A Nanobody for a Greasy, Lysine-Lined Helix

The target is a PsbP C-terminal domain-containing protein from an unclassified Acidobacteriota bacterium, and the binder is a nanobody. The chemical problem is a mixed surface. One target helix offers nonpolar Ala122, Leu123 and Phe126 alongside the positive charges of Lys115 and Lys125. Nearby strands and loops add Arg99, Phe174 and exposed backbone around Gln102. A binder has to cover the greasy part and also answer the charge and the polar groups. The complexes here are modelled, and every outcome is a prediction computed from those models, not a measurement.

Each variant is compared with the baseline, the best design so far. Residues are numbered sequentially along each chain.

Target sequence: MRRPVALAVVLLTLAVSASAKEYQSSFGFTVDIPDNWLALTKLAIEENPALAGAPGANVGTLDPKVLQDLKAKVENGDFEMFFDRATSDAAFADNINVRVGQGKIPGTPDETKAKCTAYAQALAKFAKRTLAVAPCETRTVGALPMFYVEYEGFVAGTVTMQYQVARPDGKLIFLTATCKRASLDKFRPDFEAIVKSIRFS

Starting binder sequence: QVQLVESGGGLVQVGGSLRLSCVVSGSDYDLFPIGWYRQAPGKRREMVADILNNGYTKYAGSVKGRFTISRDNAKKTSYLQMNNVKPEDTGVYYCRLVEGDDYWGQGTQVTVSS

1. Problem: Asp50 sits in CDR2 of the binder. Does the swap D50L, acid to greasy, suit this site? Solution: It brings a large predicted loss, and the baseline stays. Asp50 packs against target Phe126, but with Leu50 the model finds no dependable placement. Greasy-on-greasy contact might have been expected to help, so the lost negative charge is one possible reason, though the listed contact does not prove it.

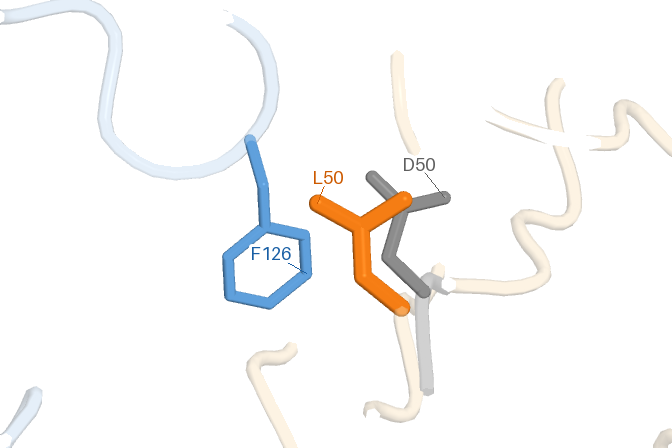
Close-up of D50L with the old side chain in gray, the new one in orange and target Phe126 in blue. Only one of the repeated predictions is pictured each time, with dashes for its possible hydrogen bonds; only those that persist from model to model count as bonds in the text.

2. Problem: What if Asp50 becomes a similar-sized neutral residue while CDR3 trades an acid for an aromatic, as D50N/D102Y? Solution: The modelled interface deteriorates badly, and the variant is dropped. In the baseline, Asp50 packs on Phe126 and Asp102 forms a salt bridge with target Lys125. Neither new residue has a trustworthy modelled position. Tyr102 cannot replace a charge pair with lysine, which may contribute, but the two effects are not separated.

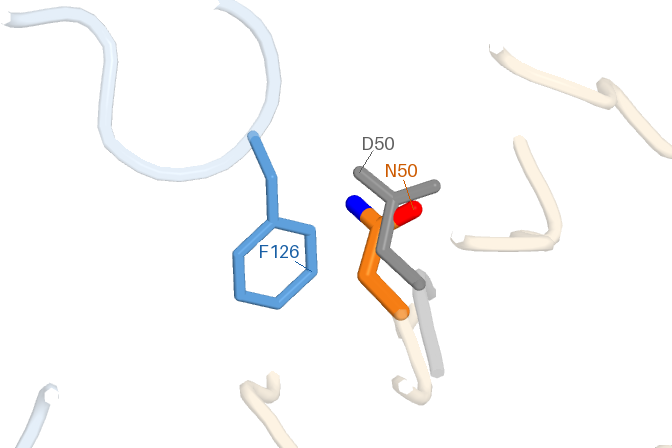
Close-up of D50N, with target Phe126 drawn.

3. Problem: Can CDR1 take a longer acid while CDR2 takes a large aromatic, as D30E/N53F? Solution: No, a large predicted loss follows, and the baseline stands. Asp30 packs on target Gly101, Gln102 and Phe174, and its side chain hydrogen-bonds to the backbone of Gln102. Asn53 bonds to Arg99 through its own backbone and to Gln162 through its side chain, and it packs on Phe174. The variant's contacts cannot be read reliably. Phe53 cannot make the side-chain hydrogen bond, a plausible part of the cost.

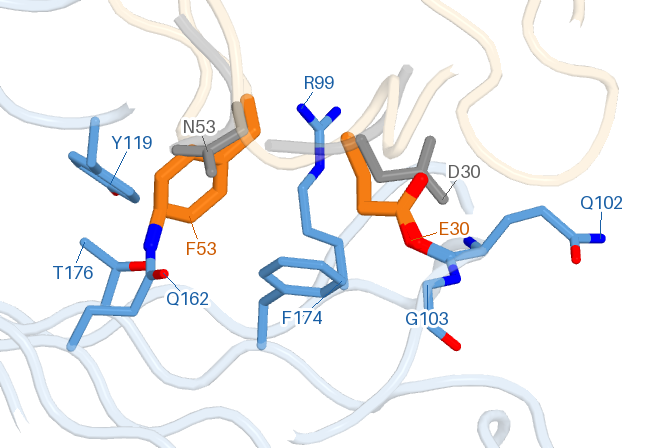
Close-up of D30E and N53F, with target Arg99, Gln102, Gly103, Tyr119, Gln162, Phe174 and Thr176 drawn.

4. Problem: How does the CDR1 swap D30E fare alone? Solution: It gives a clear predicted loss, though a less severe one than the pair above, so the baseline is unchanged. Asp30's contacts with Gly101, Gln102 and Phe174 have no reliable counterpart for Glu30. Since the charge is the same, the extra length is the likelier difficulty.

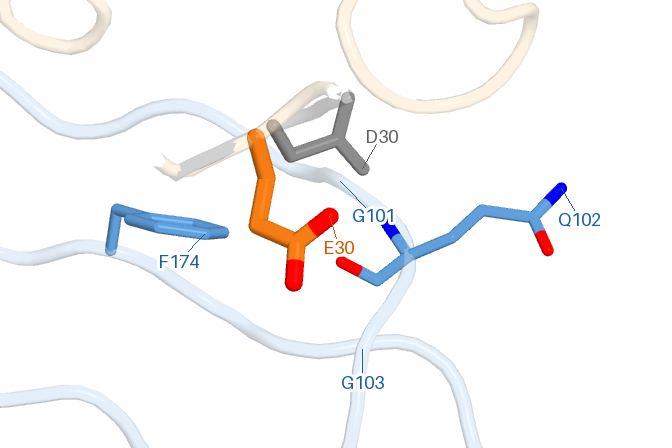
Close-up of D30E, with target Gly101, Gln102, Gly103 and Phe174 drawn.

5. Problem: Could CDR1 carry an acid in place of proline while CDR2 carries a smaller polar residue, as P33E/N53T? Solution: The variant shows a large predicted loss and is set aside. Pro33 packs on target Ala122 and Phe126, while Asn53 holds Arg99, Gln162 and Phe174 as before. Neither replacement is placed with confidence. A charged Glu33 facing nonpolar Ala122 and Phe126 is a likely burden, but Thr53 may share the blame.

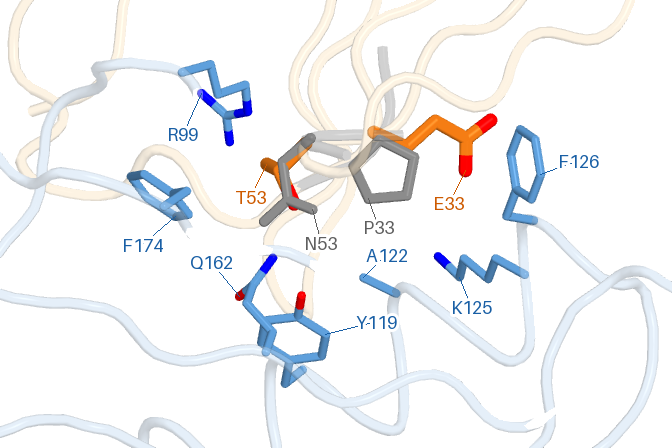
Close-up of N53T and P33E, with target Arg99, Tyr119, Ala122, Lys125, Phe126, Gln162 and Phe174 drawn.

6. Problem: What happens when CDR1 swaps a greasy residue for an acid and CDR2 swaps an aromatic for a branched aliphatic, as L31E/Y56I? Solution: The modelled interface deteriorates greatly, and the baseline remains. Leu31 packs on target Lys115 and Tyr119, and Tyr56 on Phe126 and Phe154. No firm pose shows what replaces these contacts. An acid near Lys115 could in principle attract it, so the old contacts alone do not explain the result.

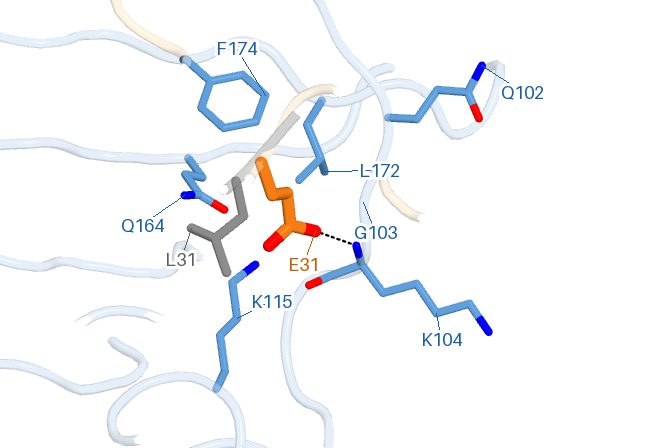
Close-up of L31E, with target Gln102, Gly103, Lys104, Lys115, Gln164, Leu172 and Phe174 drawn.

7. Problem: Can CDR1 give up an aromatic for a small polar residue while CDR2 gains an acid, as Y29S/N54D? Solution: Yes, this is a predicted gain, and both swaps are carried into the baseline. Tyr29 has no steady target contact, and Ser29 only grazes Gln102 and Gly103. Asn54 packs on Thr176 and bonds to Asn97 through its backbone; Asp54 keeps only the packing. Elsewhere, Leu31 loses Tyr119, and binder Arg71 comes near target Arg99, a like-charge pairing. These contacts do not account for the gain, although added negative charge in a region containing Arg99 may help.

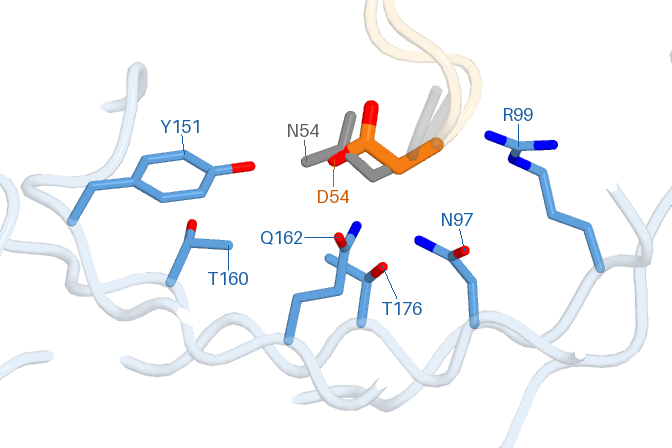
Close-up of N54D, with target Asn97, Arg99, Tyr151, Thr160, Gln162 and Thr176 drawn.

8. Problem: Does CDR2 need the aromatic ring at position 56, or will Y56S do? Solution: The prediction is essentially level, so the swap is not kept. Both Tyr56 and Ser56 pack on target Phe126 and Phe154. Leu31 regains Tyr119, and the side chain of framework Asn73 bonds to the backbone of Val100. The preserved contacts probably explain why so large a cut in size costs so little.

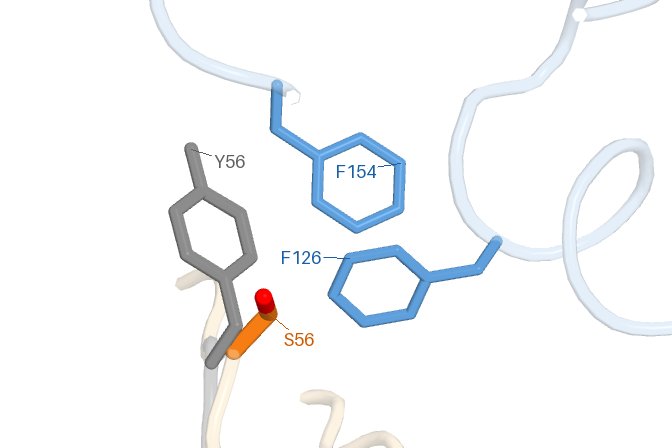
Close-up of Y56S, with target Phe126 and Phe154 drawn.

9. Problem: Can a smaller aliphatic replace a CDR1 aromatic if CDR2 gains a ring, as F32V/T57Y? Solution: The variant suffers a large predicted loss, and the baseline holds. Phe32 packs on target Tyr119 and Ala122, whereas Thr57 scarcely meets Phe126. The new arrangement is too uncertain to interpret. Val32 offers less nonpolar surface than Phe32, a possible cause, but Tyr57 is not ruled out.

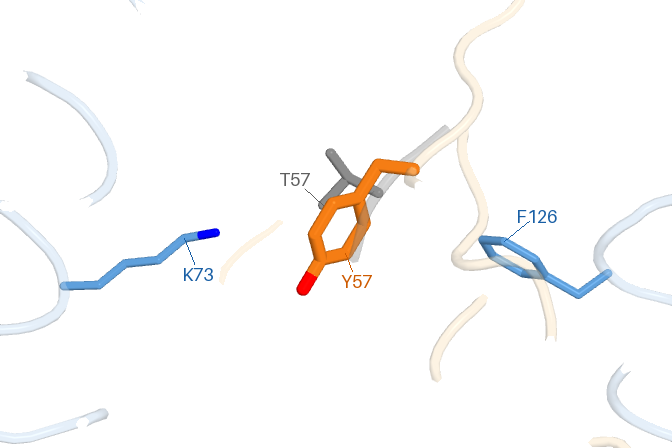
Close-up of T57Y, the variant laid onto the earlier design's pose, with target Lys73 and Phe126 drawn.

10. Problem: What if CDR1 exchanges proline for a larger aliphatic and CDR2 gains another acid, as P33L/N53D? Solution: The modelled interface improves, and both swaps join the baseline. Pro33 packs on target Ala122 and Phe126; Leu33 packs on Lys125 and Phe126. Asn53 bonds to Arg99 through its backbone and packs on Phe174. Asp53 keeps Phe174 and gains packing and a hydrogen bond with Tyr119. Phe32 also reaches Lys115, and Asn73's side chain bonds to the backbone of Val100, though Arg96 now sits near like-charged Lys125. Leucine's larger nonpolar surface plausibly suits Phe126, but the gain belongs to the pair.

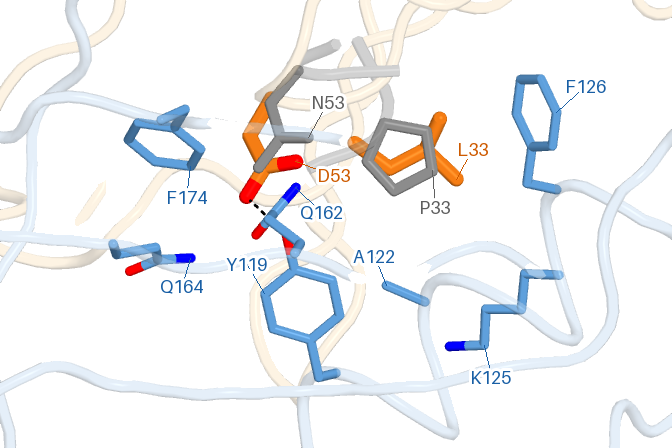
Close-up of N53D and P33L, with target Tyr119, Ala122, Lys125, Phe126, Gln162, Gln164 and Phe174 drawn.

11. Problem: Can CDR1 lose an acid to proline while CDR2 again loses its tyrosine, as D30P/Y56S? Solution: The predicted outcome barely moves, and the baseline is retained. Asp30 now packs on target Lys115 and forms a salt bridge with it; Pro30 packs on Gly103 and Phe174 instead. Ser56 keeps Tyr56's contacts with Phe126 and Phe154. Asp28 and Gly103 bond backbone to backbone, and Asp54 bonds to Tyr151. These new contacts may offset the lost charge pair.

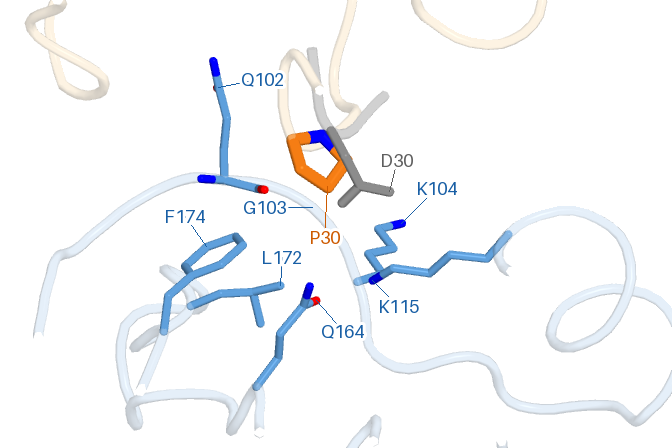
Close-up of D30P, with target Gln102, Gly103, Lys104, Lys115, Gln164, Leu172 and Phe174 drawn.

12. Problem: Will CDR1 accept an acid at position 33 when nothing else changes, as L33E? Solution: It will not; the predicted loss is large, and the swap is rejected. Leu33 packs on target Lys125 and Phe126, while Glu33 has no settled modelled pose. Lys125 might welcome an acid, so the likelier trouble is placing a charge against nonpolar Phe126.

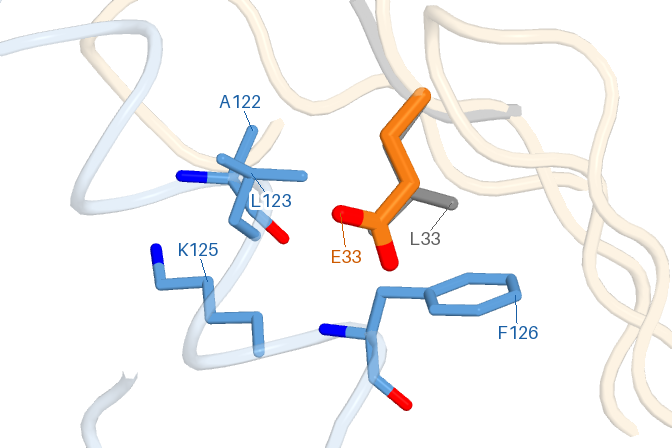
Close-up of L33E, the variant laid onto the earlier design's pose, with target Ala122, Leu123, Lys125 and Phe126 drawn.

13. Problem: What follows if CDR1 returns to proline and CDR2 trades an acid for a neutral residue, as L33P/D54T? Solution: A clear predicted loss follows, and the baseline stays. Pro33 packs on target Ala122 and Phe126 rather than Lys125 and Phe126, and Thr54 keeps Asp54's packing on Thr176. Asp30 loses its salt bridge with Lys115 but contacts Gln102, bonding to its backbone. Leu31 gains Lys115, while Phe32 loses it and Asp53 loses Phe174. The lost charge pair may matter, but neither swap can be blamed alone.

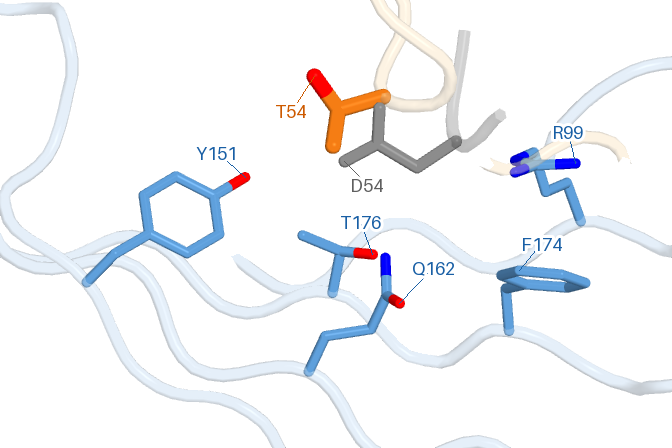
Close-up of D54T, with target Arg99, Tyr151, Gln162, Phe174 and Thr176 drawn.

14. Problem: Might a small polar residue serve at CDR2 position 50, as D50T? Solution: The variant takes a large predicted loss and is discarded. Thr50 still packs on target Phe126, as Asp50 does. Asp30 gains Phe174 and Asp53 gains a salt bridge with Arg99, but Phe32 loses Lys115 and Ala118, and Asp53 loses Phe174. The contacts do not fully explain so large a drop; losing the negative charge is a possible reason, shared with Leu50 and Asn50.

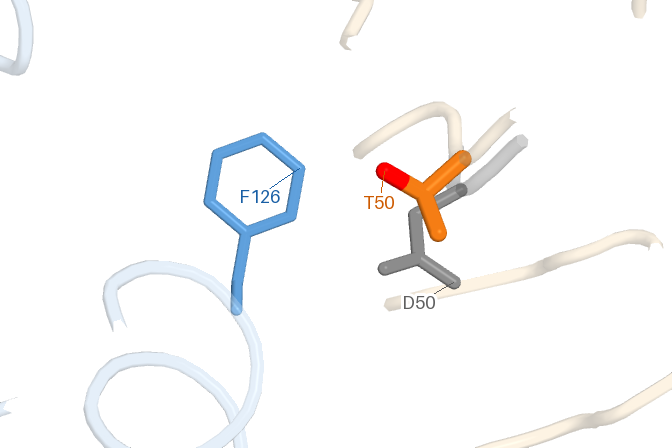
Close-up of D50T, with target Phe126 drawn.

15. Problem: Can an acid near the start of CDR1 become a small aliphatic, as D28V? Solution: Yes, the variant earns a predicted gain, and the swap is kept. Asp28 only brushes target Gly103, and Val28 only brushes Gln102. Neighbouring Ser29 gains a backbone-to-backbone hydrogen bond with Gly103. That bond may contribute, but the direct contacts of position 28 explain little.

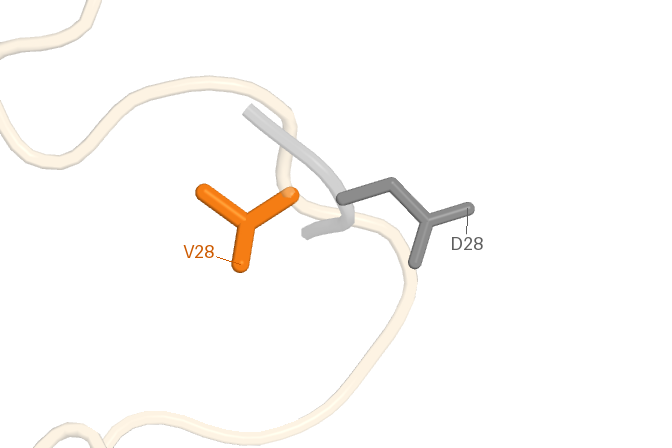
Close-up of D28V, with no target residue close enough to be drawn.

The best design overall carries D28V/Y29S/P33L/N53D/N54D, and its predicted binding is far better than the starting design's.

Final binder sequence: QVQLVESGGGLVQVGGSLRLSCVVSGSVSDLFLIGWYRQAPGKRREMVADILDDGYTKYAGSVKGRFTISRDNAKKTSYLQMNNVKPEDTGVYYCRLVEGDDYWGQGTQVTVSS

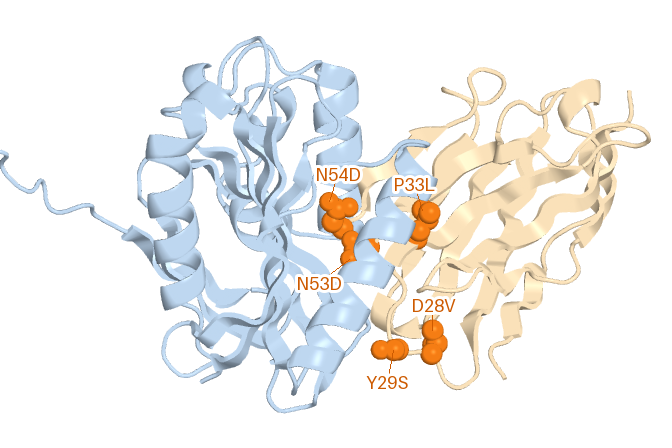
The whole final complex, with the target in pale blue, the binder in pale orange and the side chains that differ from the start as orange spheres.

What this target wants from a binder

The predictions favor a nonpolar CDR1 centre against the helix. Position 33 should be aliphatic: leucine appears in the best design, proline is workable, and glutamate fails even alone. Phe32 covers Lys115, Ala118, Tyr119 and Ala122, and is best kept, though its only replacement was tested alongside another swap.

They also favor well-placed acids. Asp50 is the firmest case, since leucine, asparagine and threonine all bring large predicted losses, two of them as single swaps. Asp102 pairs with Lys125, and Asp53 and Asp54 accompany gains, but their separate contributions remain unproven. Position 30 is subtler: aspartate can pair with Lys115, glutamate is worse, and proline is about level when joined to Y56S.

Position 56 tolerates serine, so a ring is not essential there. Positions 28 and 29 barely touch the target through their side chains, yet their swaps accompany gains, so sparse contacts do not make a position irrelevant. The main things to avoid are an acid at position 33, a neutral residue at position 50, and the assumption that any negative charge near a lysine will help.